# Shaping a nanobody against a ferric uptake regulator

The surface covered by this nanobody lay on the ferric uptake regulation protein from Hyphomicrobiales. At its centre were β-strands rich in alanine and valine, offering low nonpolar patches and exposed backbone. They were flanked by a loop containing glycine and proline and by a short helix bearing a glutamate. All structures and effects described here came from prediction, not measurement, and real binding may differ.

Target sequence: MSMPGTERRADPARPQRGRNRQLVLDALRGAGRPLGAYELLRQLRSEGLRSPLQVYRALDRLIEEGSVHKIESVSAYAVCTGAECGSGGPVVFAICTRCGQAAEARDPGLGQLLGRLARRQGFRLEASTVELSGLCEACAQG

Starting nanobody sequence: QVQLQESGGGLVQPGGSLRLSCAASGTSSGLNFAGWYRQAPGKERELVASIFGYGGTKYAESVEGRFTISRDNVKNTLYLQMNSLKPEDTAMYYCRDLWSGSWGQGTQVTVSS

A model of the two together, with the target as the first chain:
Amino acid sequence: MSMPGTERRADPARPQRGRNRQLVLDALRGAGRPLGAYELLRQLRSEGLRSPLQVYRALDRLIEEGSVHKIESVSAYAVCTGAECGSGGPVVFAICTRCGQAAEARDPGLGQLLGRLARRQGFRLEASTVELSGLCEACAQG
Amino acid sequence: QVQLQESGGGLVQPGGSLRLSCAASGTSSGLNFAGWYRQAPGKERELVASIFGYGGTKYAESVEGRFTISRDNVKNTLYLQMNSLKPEDTAMYYCRDLWSGSWGQGTQVTVSS
């Protein structure tokens, strides 16, 4: 049942995929905190994102581009906020476990330390992330 | 090393407004985790407002609804808009970069009774 590949290579959903990527990016920017994939789906269903697959595909594209980070300890996603977004250096997340607020920073000295540790083990380091879980000052006081 | 300089303090009447600014230099990431603190005479320094890396904010109960923290990442500047000021808001106000722990020198806010 095959036809020449040119007809089947046309993807009428390409403009929609670019729109979905931008919608997800804008939602993450507006949230003020990391969001999970199902939170994104709920917020964007009225905009036409009907399935988790559409959200995950948009997130994968944004992560590949270096625009978004996944924060593994809370299974959530956030927009990269540093001037060196998209660089391969380590990122440090500080995450408040009570209110879900988070911040990120990069530290070249930590990157050098992690690189030396990996080399000592014969491991070629391609990426690294450090997640710090605790309470922000506001939550620790109250 | 991070250096912080506050400005915008002054004398205002009750019910008035002020906008504080905190200019940062020497930071590689800007003020993406920062806060405003205040210290009244004879009291300990207290957290007034915080801003987090993705734009979320938190406020002390005594200022919620009246004060707004914001930042301009291009200018590396943190702001505190203070509205409906009360005599109990009289204090030295400090900004702090929470990643480095650095403090500014402070700017005085005096709300006359």

Residues were numbered sequentially along each chain, without an antibody numbering scheme.

All three of the binder's recognition loops, or CDRs, met the target at the start. In CDR2, Gly53 and Gly56 made backbone hydrogen bonds, while Phe52 and Tyr54 laid their rings on the surface. Asn32 and Phe33 of CDR1 and Trp99 of CDR3 faced the target's strands, and framework residues Tyr37 and Leu47 met its helix. Each mutant was built from the best design so far.

## 1. Y54E

Owing to Y54E, the complex was predicted to weaken. Binder Tyr54 had bridged the target's loop and strands, touching Gly32, Pro34, Ala78, Thr81 and Ala102 and hydrogen bonding to Glu104. The mutant could not be placed reliably, but glutamate probably sacrificed that broad ring contact while bringing a negative charge toward target Glu104. Tyrosine was kept.

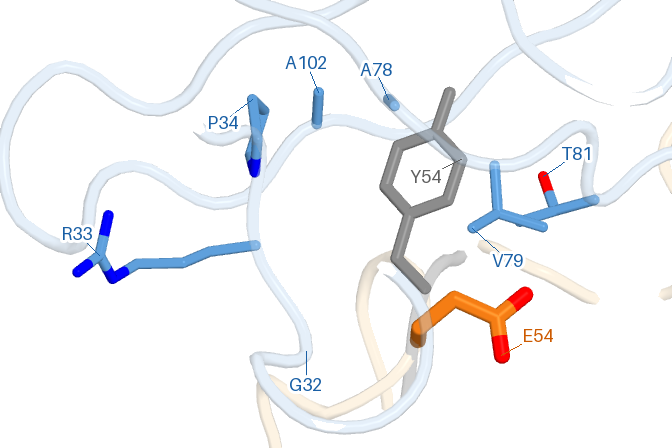
Y54E near target Gly32, Pro34, Ala78 and Ala102, with the old side chain gray, the new one orange and target residues blue. Each close-up shows one of several predicted models, with close polar atoms joined by dashes; the text counts only contacts that most of the models share.

## 2. G55T

The G55T mutant had far lower predicted affinity than the best design so far. Binder Gly55, in CDR2, had only grazed target Gly32, and threonine left the binding arrangement uncertain. Glycine can adopt backbone angles that a branched residue resists, so the change may have distorted the loop. It was dropped.

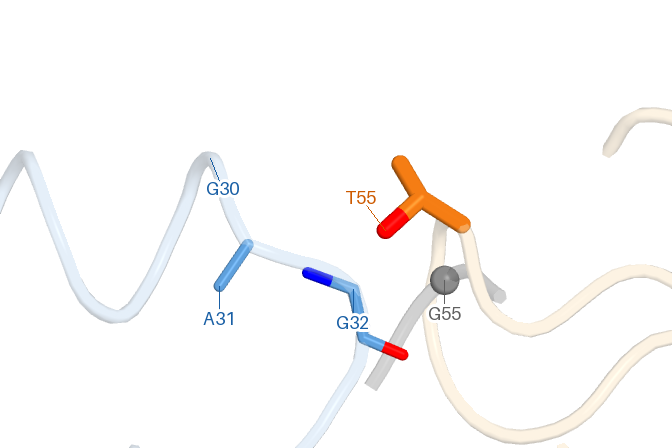
G55T, overlaid on the earlier design's pose, beside target Gly30, Ala31 and Gly32.

## 3. S29G+Y54L

When the binder took on S29G+Y54L, its engagement with the target was expected to suffer. Ser29 in CDR1 had merely brushed target Arg106, whereas binder Tyr54 had an extensive footprint. Leucine is hydrophobic but lacks the flat ring and hydroxyl, making it the likelier cause. With no dependable structure and both changes made together, that remained an inference. Neither was retained.

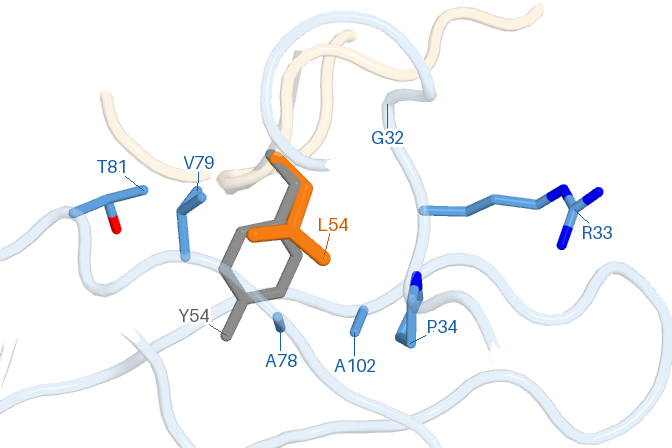
Y54L among target Gly32, Pro34, Ala78, Thr81 and Ala102.

## 4. N32K+T57N

Next came N32K+T57N, and computed affinity worsened sharply. Binder Asn32 had hydrogen bonded to the backbone of target Glu104, while Thr57 in CDR2 lay just within reach of target Gln101. No convincing complex emerged. A long, charged lysine may have been unable to reproduce the short amide's bond, although its effect was not isolated. Both changes were discarded.

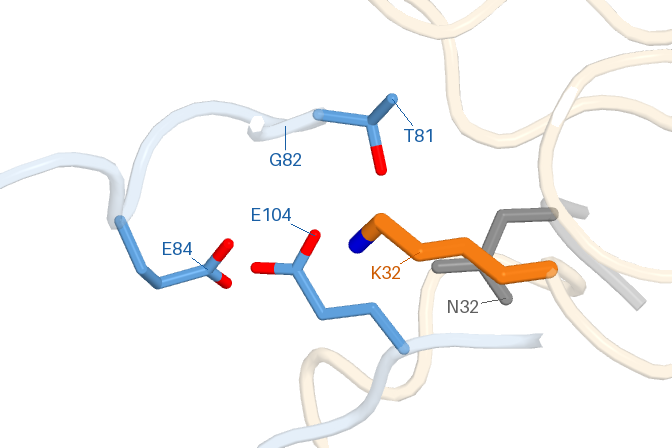
N32K near target Thr81, Gly82, Glu84 and Glu104.

## 5. G53F+W99F

With G53F+W99F, the modelled complex weakened greatly. Binder Gly53 had paired its backbone with that of target Ala102, and binder Trp99 had covered target Val92, Ala94 and Ala103 through Ala105. The mutant's position was unresolved. Phenylalanine could have been too bulky at the first site, too small at the second, or both. The starting design stood.

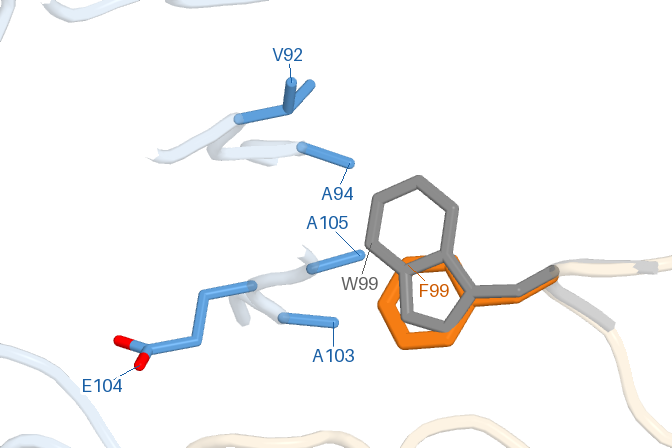
W99F, superimposed on the earlier pose, with target Val92, Ala94 and Ala103 through Ala105.

## 6. S28H+L98F

The S28H+L98F mutant rose in predicted affinity over the best design so far. Neither original residue had made steady contact with the target, nor did the new His28 in CDR1. In CDR3, however, Phe98 now rested against target Glu137. Binder Arg96 gained a salt bridge to that glutamate, while binder Tyr37 stopped packing against it. This reorganization plausibly helped, though a contribution from His28 could not be excluded. Both changes were carried forward.

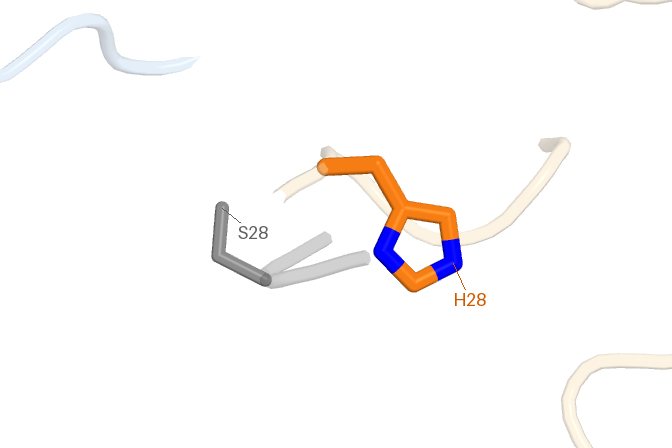
S28H on the binder, with no target residue close enough to be drawn.

## 7. F52V+Y54W

Once the binder carried F52V+Y54W, its predicted engagement was severely impaired. Binder Phe52 had leaned on target Gln101 and Cys136, and binder Tyr54 had fitted between the target's loop and strands. No trustworthy placement was obtained. Valine offers less reach, while tryptophan is larger than tyrosine and lacks its hydroxyl, so either might have spoiled the fit. The pair was set aside.

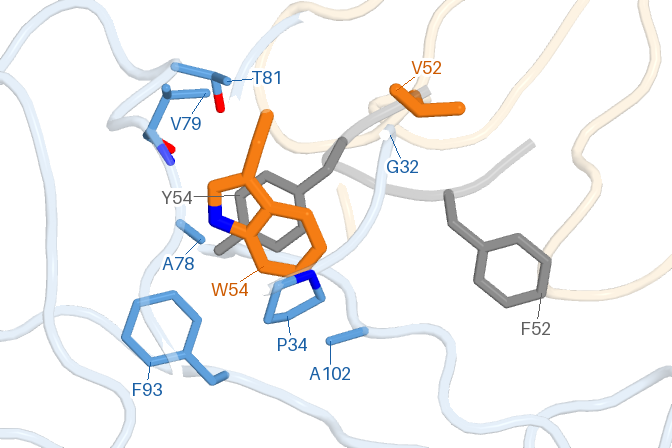
F52V+Y54W near target Gly32, Pro34, Ala78, Phe93 and Ala102.

## 8. F33W

F33W was tried alone, and computed affinity improved. Binder Phe33 had touched only target Ala103. Tryptophan kept that contact, extended to target Ala94 and Cys136, and hydrogen bonded to target Glu137. Binder Ser50 also gained a hydrogen bond to this glutamate, while binder Tyr37 lost its hydrogen bond to it and Arg96 its salt bridge. The indole ring apparently suited a nonpolar patch bordered by an acid, since it combines a broad face with an NH donor. Trp33 was kept.

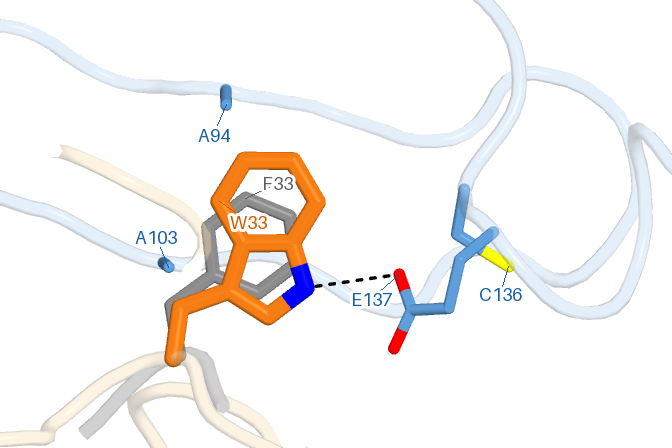
F33W with target Ala94, Ala103, Cys136 and Glu137.

## 9. F98E+W99F

Owing to F98E+W99F, the complex was expected to be much weaker. Binder Glu98 lost the contact that phenylalanine had made with target Glu137, perhaps because like charges repel. Binder Phe99 still reached target Val92 and Ala105 and added Asp107, but gave up Ala94, Ala103 and Glu104. The hydrogen bond from binder Trp33 to target Glu137 disappeared too. Neither change survived.

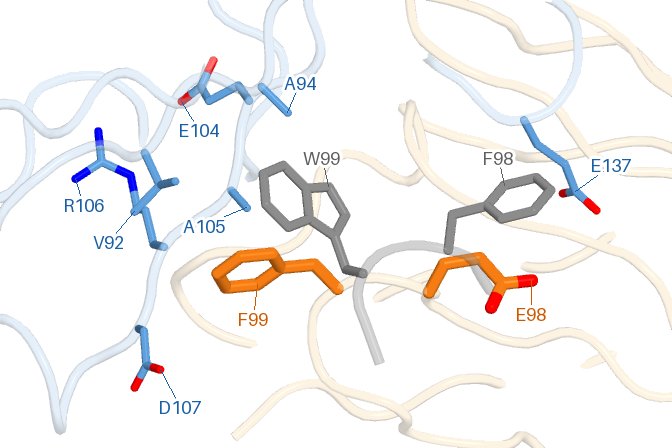
F98E+W99F beside target Val92, Ala94, Ala105, Asp107 and Glu137.

## 10. G56S+F98N

The G56S+F98N mutant fell far below the best design so far in predicted affinity. The binder shifted on the target. Its Ser56 touched target Gln101 instead of making glycine's backbone bond to target Gly32, and its Asn98 scarcely reached target Glu137. Binder Asn32 found new contacts, including a hydrogen bond to target Thr81, but binder Trp33 lost its hold on target Ala94, Ala103 and Glu137. The gains apparently could not offset the losses, and the pair was dropped.

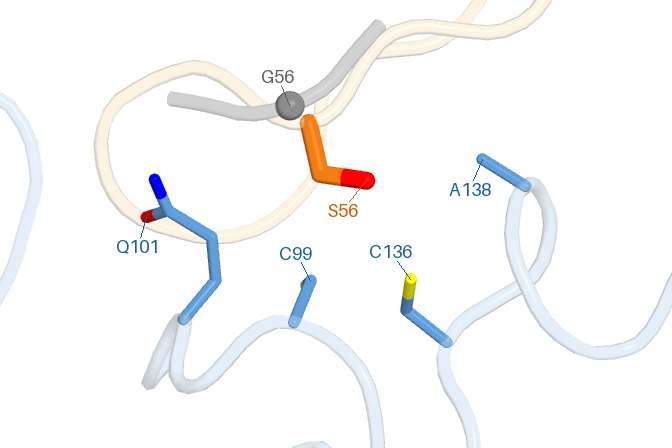
G56S, with the old binder laid onto the new pose, near target Cys99, Gln101, Cys136 and Ala138.

## 11. F52R

When the binder took on F52R, its modelled engagement deteriorated greatly. Binder Phe52 had been lying against target Gln101, Cys136 and Glu137. Arginine kept the Gln101 contact and formed a salt bridge with Glu137, but left Cys136, and binder Leu47 no longer packed against the glutamate. Pairing charges requires stripping water from both, and here it seemed a poor trade for aromatic packing. Phenylalanine stayed.

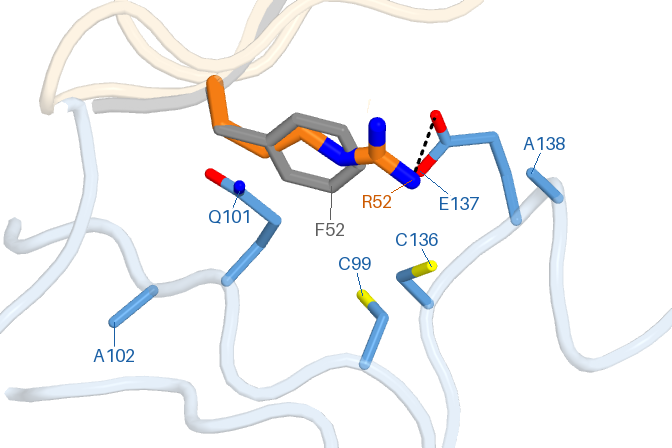
F52R among target Gln101, Ala102, Cys136 and Glu137.

## 12. N32P+Y54D

N32P+Y54D followed, and predicted affinity dropped steeply. The mutant had no reliable docking geometry, leaving only the old contacts as a guide. Proline restricts the backbone and lacks the amide side chain of binder Asn32, which had bonded to the backbone of target Glu104. Aspartate removed the ring of binder Tyr54 and may have repelled the same glutamate. Both were rejected.

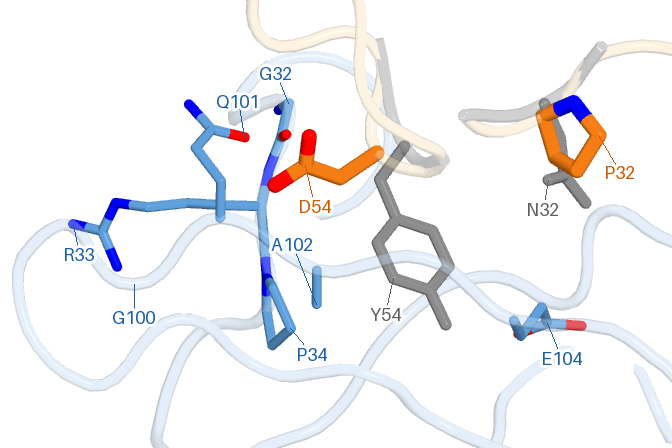
N32P+Y54D, overlaid on the earlier pose, with target Gly32, Pro34, Ala102 and Glu104.

## 13. F52Y+Y54N

As a result of F52Y+Y54N, the computed complex became far weaker. Binder Tyr52 retained contact with target Gln101 and Cys136 but not Glu137. Binder Asn54 touched only target Gly32 and Arg33, hydrogen bonding to the latter's backbone, and no longer reached the strands. Binder Trp33 and Ser50 both lost their bonds to target Glu137. Either change could have contributed, and neither was adopted.

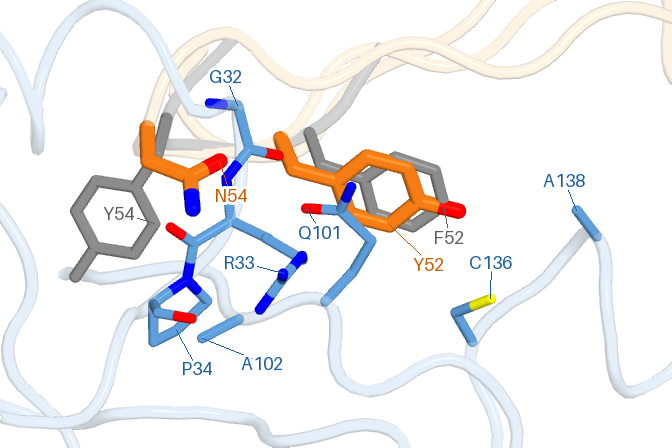
F52Y+Y54N near target Gly32, Arg33, Gln101 and Cys136.

## 14. F52G+F98Y

The F52G+F98Y mutant showed much lower modelled affinity than the best design so far. Binder Gly52 only skimmed target Gln101 and Ala102, whereas binder Tyr98 preserved the packing against target Glu137. Binder Trp33 and Tyr54 picked up strand contacts, but the hydrogen bonds from Trp33 and Ser50 to target Glu137 were lost. The missing ring at position 52 seemed the likelier cause, though it was not tested alone. Both changes were abandoned.

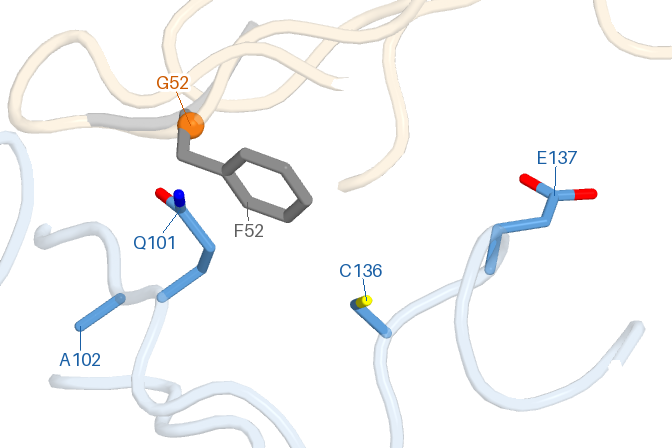
F52G beside target Gln101, Ala102, Cys136 and Glu137.

## 15. L31V+G53S

Once the binder carried L31V+G53S, its engagement was predicted to be enhanced. Binder Ser53 preserved the backbone bond to target Ala102, while adding contact with Ala103 and a hydrogen bond to the backbone of Glu104. Binder Phe52 gained contact with target Ala102, and binder Trp99 lost target Ala94. A small polar side chain seemed to suit this exposed strand. Position 31 in CDR1 made no steady contact before or after, though valine might have helped indirectly. Both changes were carried forward.

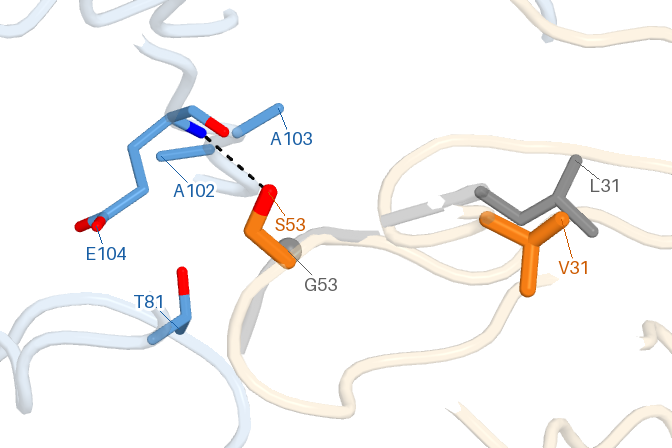
L31V+G53S with target Thr81, Ala102, Ala103 and Glu104.

## 16. S29T+Y54T

Next was S29T+Y54T, and expected affinity worsened. Binder Thr29 touched target Ala105, as serine had. Binder Thr54 stayed against the target's loop and Ala102 and hydrogen bonded to its Gly32 backbone and Gln101, but lost Ala78, Thr81 and Glu104. Binder Leu47 also reached target Gln141, and binder Trp99 bonded to the backbone of target Glu104. These additions apparently did not replace tyrosine's coverage, and the pair was not kept.

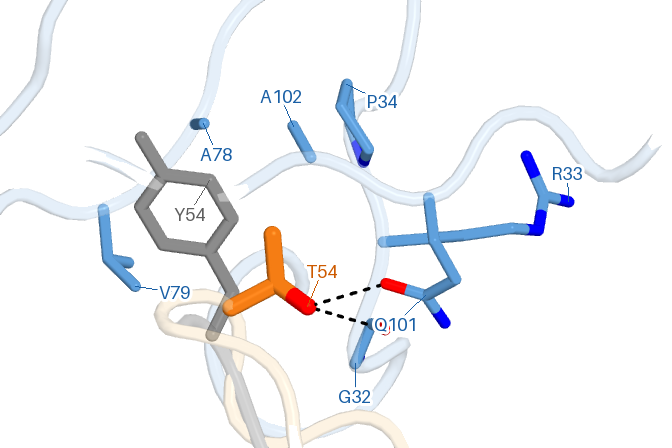
Y54T among target Gly32, Arg33, Pro34, Gln101 and Ala102.

## 17. S29Y+W33M

Owing to S29Y+W33M, the predicted complex weakened. Binder Tyr29, despite its size, still touched only target Ala105. Binder Met33 kept contact with target Ala103 but lost Ala94 and the hydrogen bond to Glu137, which its side chain cannot donate. Contacts also vanished between binder His28 and target Pro108, binder Phe52 and target Ala102, and binder Trp99 and target Glu104. Losing the indole was a plausible but unisolated cause. Neither change was retained.

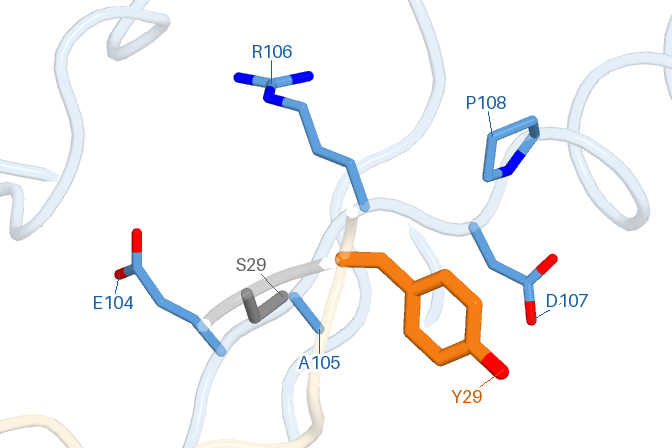
S29Y beside the target stretch from Glu104 to Pro108.

## The best design and what the target favored

The best design overall was mutant 15, carrying S28H+L31V+F33W+G53S+L98F. It was predicted to bind far better than the starting nanobody, and its interface was modelled with confidence.

Final sequence: QVQLQESGGGLVQPGGSLRLSCAASGTHSGVNWAGWYRQAPGKERELVASIFSYGGTKYAESVEGRFTISRDNVKNTLYLQMNSLKPEDTAMYYCRDFWSGSWGQGTQVTVSS

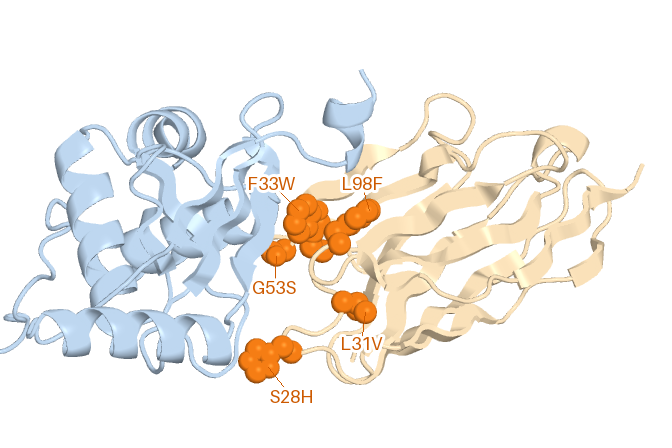
The whole final complex, with the target pale blue, the binder pale orange and side chains that differ from the start shown as orange spheres.

The predictions favored aromatic coverage of the target's strands and their borders. On the binder, that meant tyrosine at 54 to span loop and strands, phenylalanine at 52 against target Gln101 and Cys136, and tryptophan at 99 over target Val92 and Ala103 through Ala105. Tryptophan at 33, the only improvement isolated as a single change, joined nonpolar packing to a hydrogen bond with target Glu137. Binder Ser50, Leu47 and Phe98 completed that glutamate's surroundings with a neutral donor and nonpolar surface.

Close to the target's backbone, the favored binder residues were compact: asparagine at 32, serine at 53, and glycine at 55 and 56. Several of these preferences, like those at 98 and 99, rested on paired changes and were less certain.

The predictions argued against acids at binder positions 54 and 98, bulk at the small CDR2 positions, and trading a well-seated ring for a salt bridge or a few hydrogen bonds. They favored new polar contacts where the aromatic packing stayed largely in place.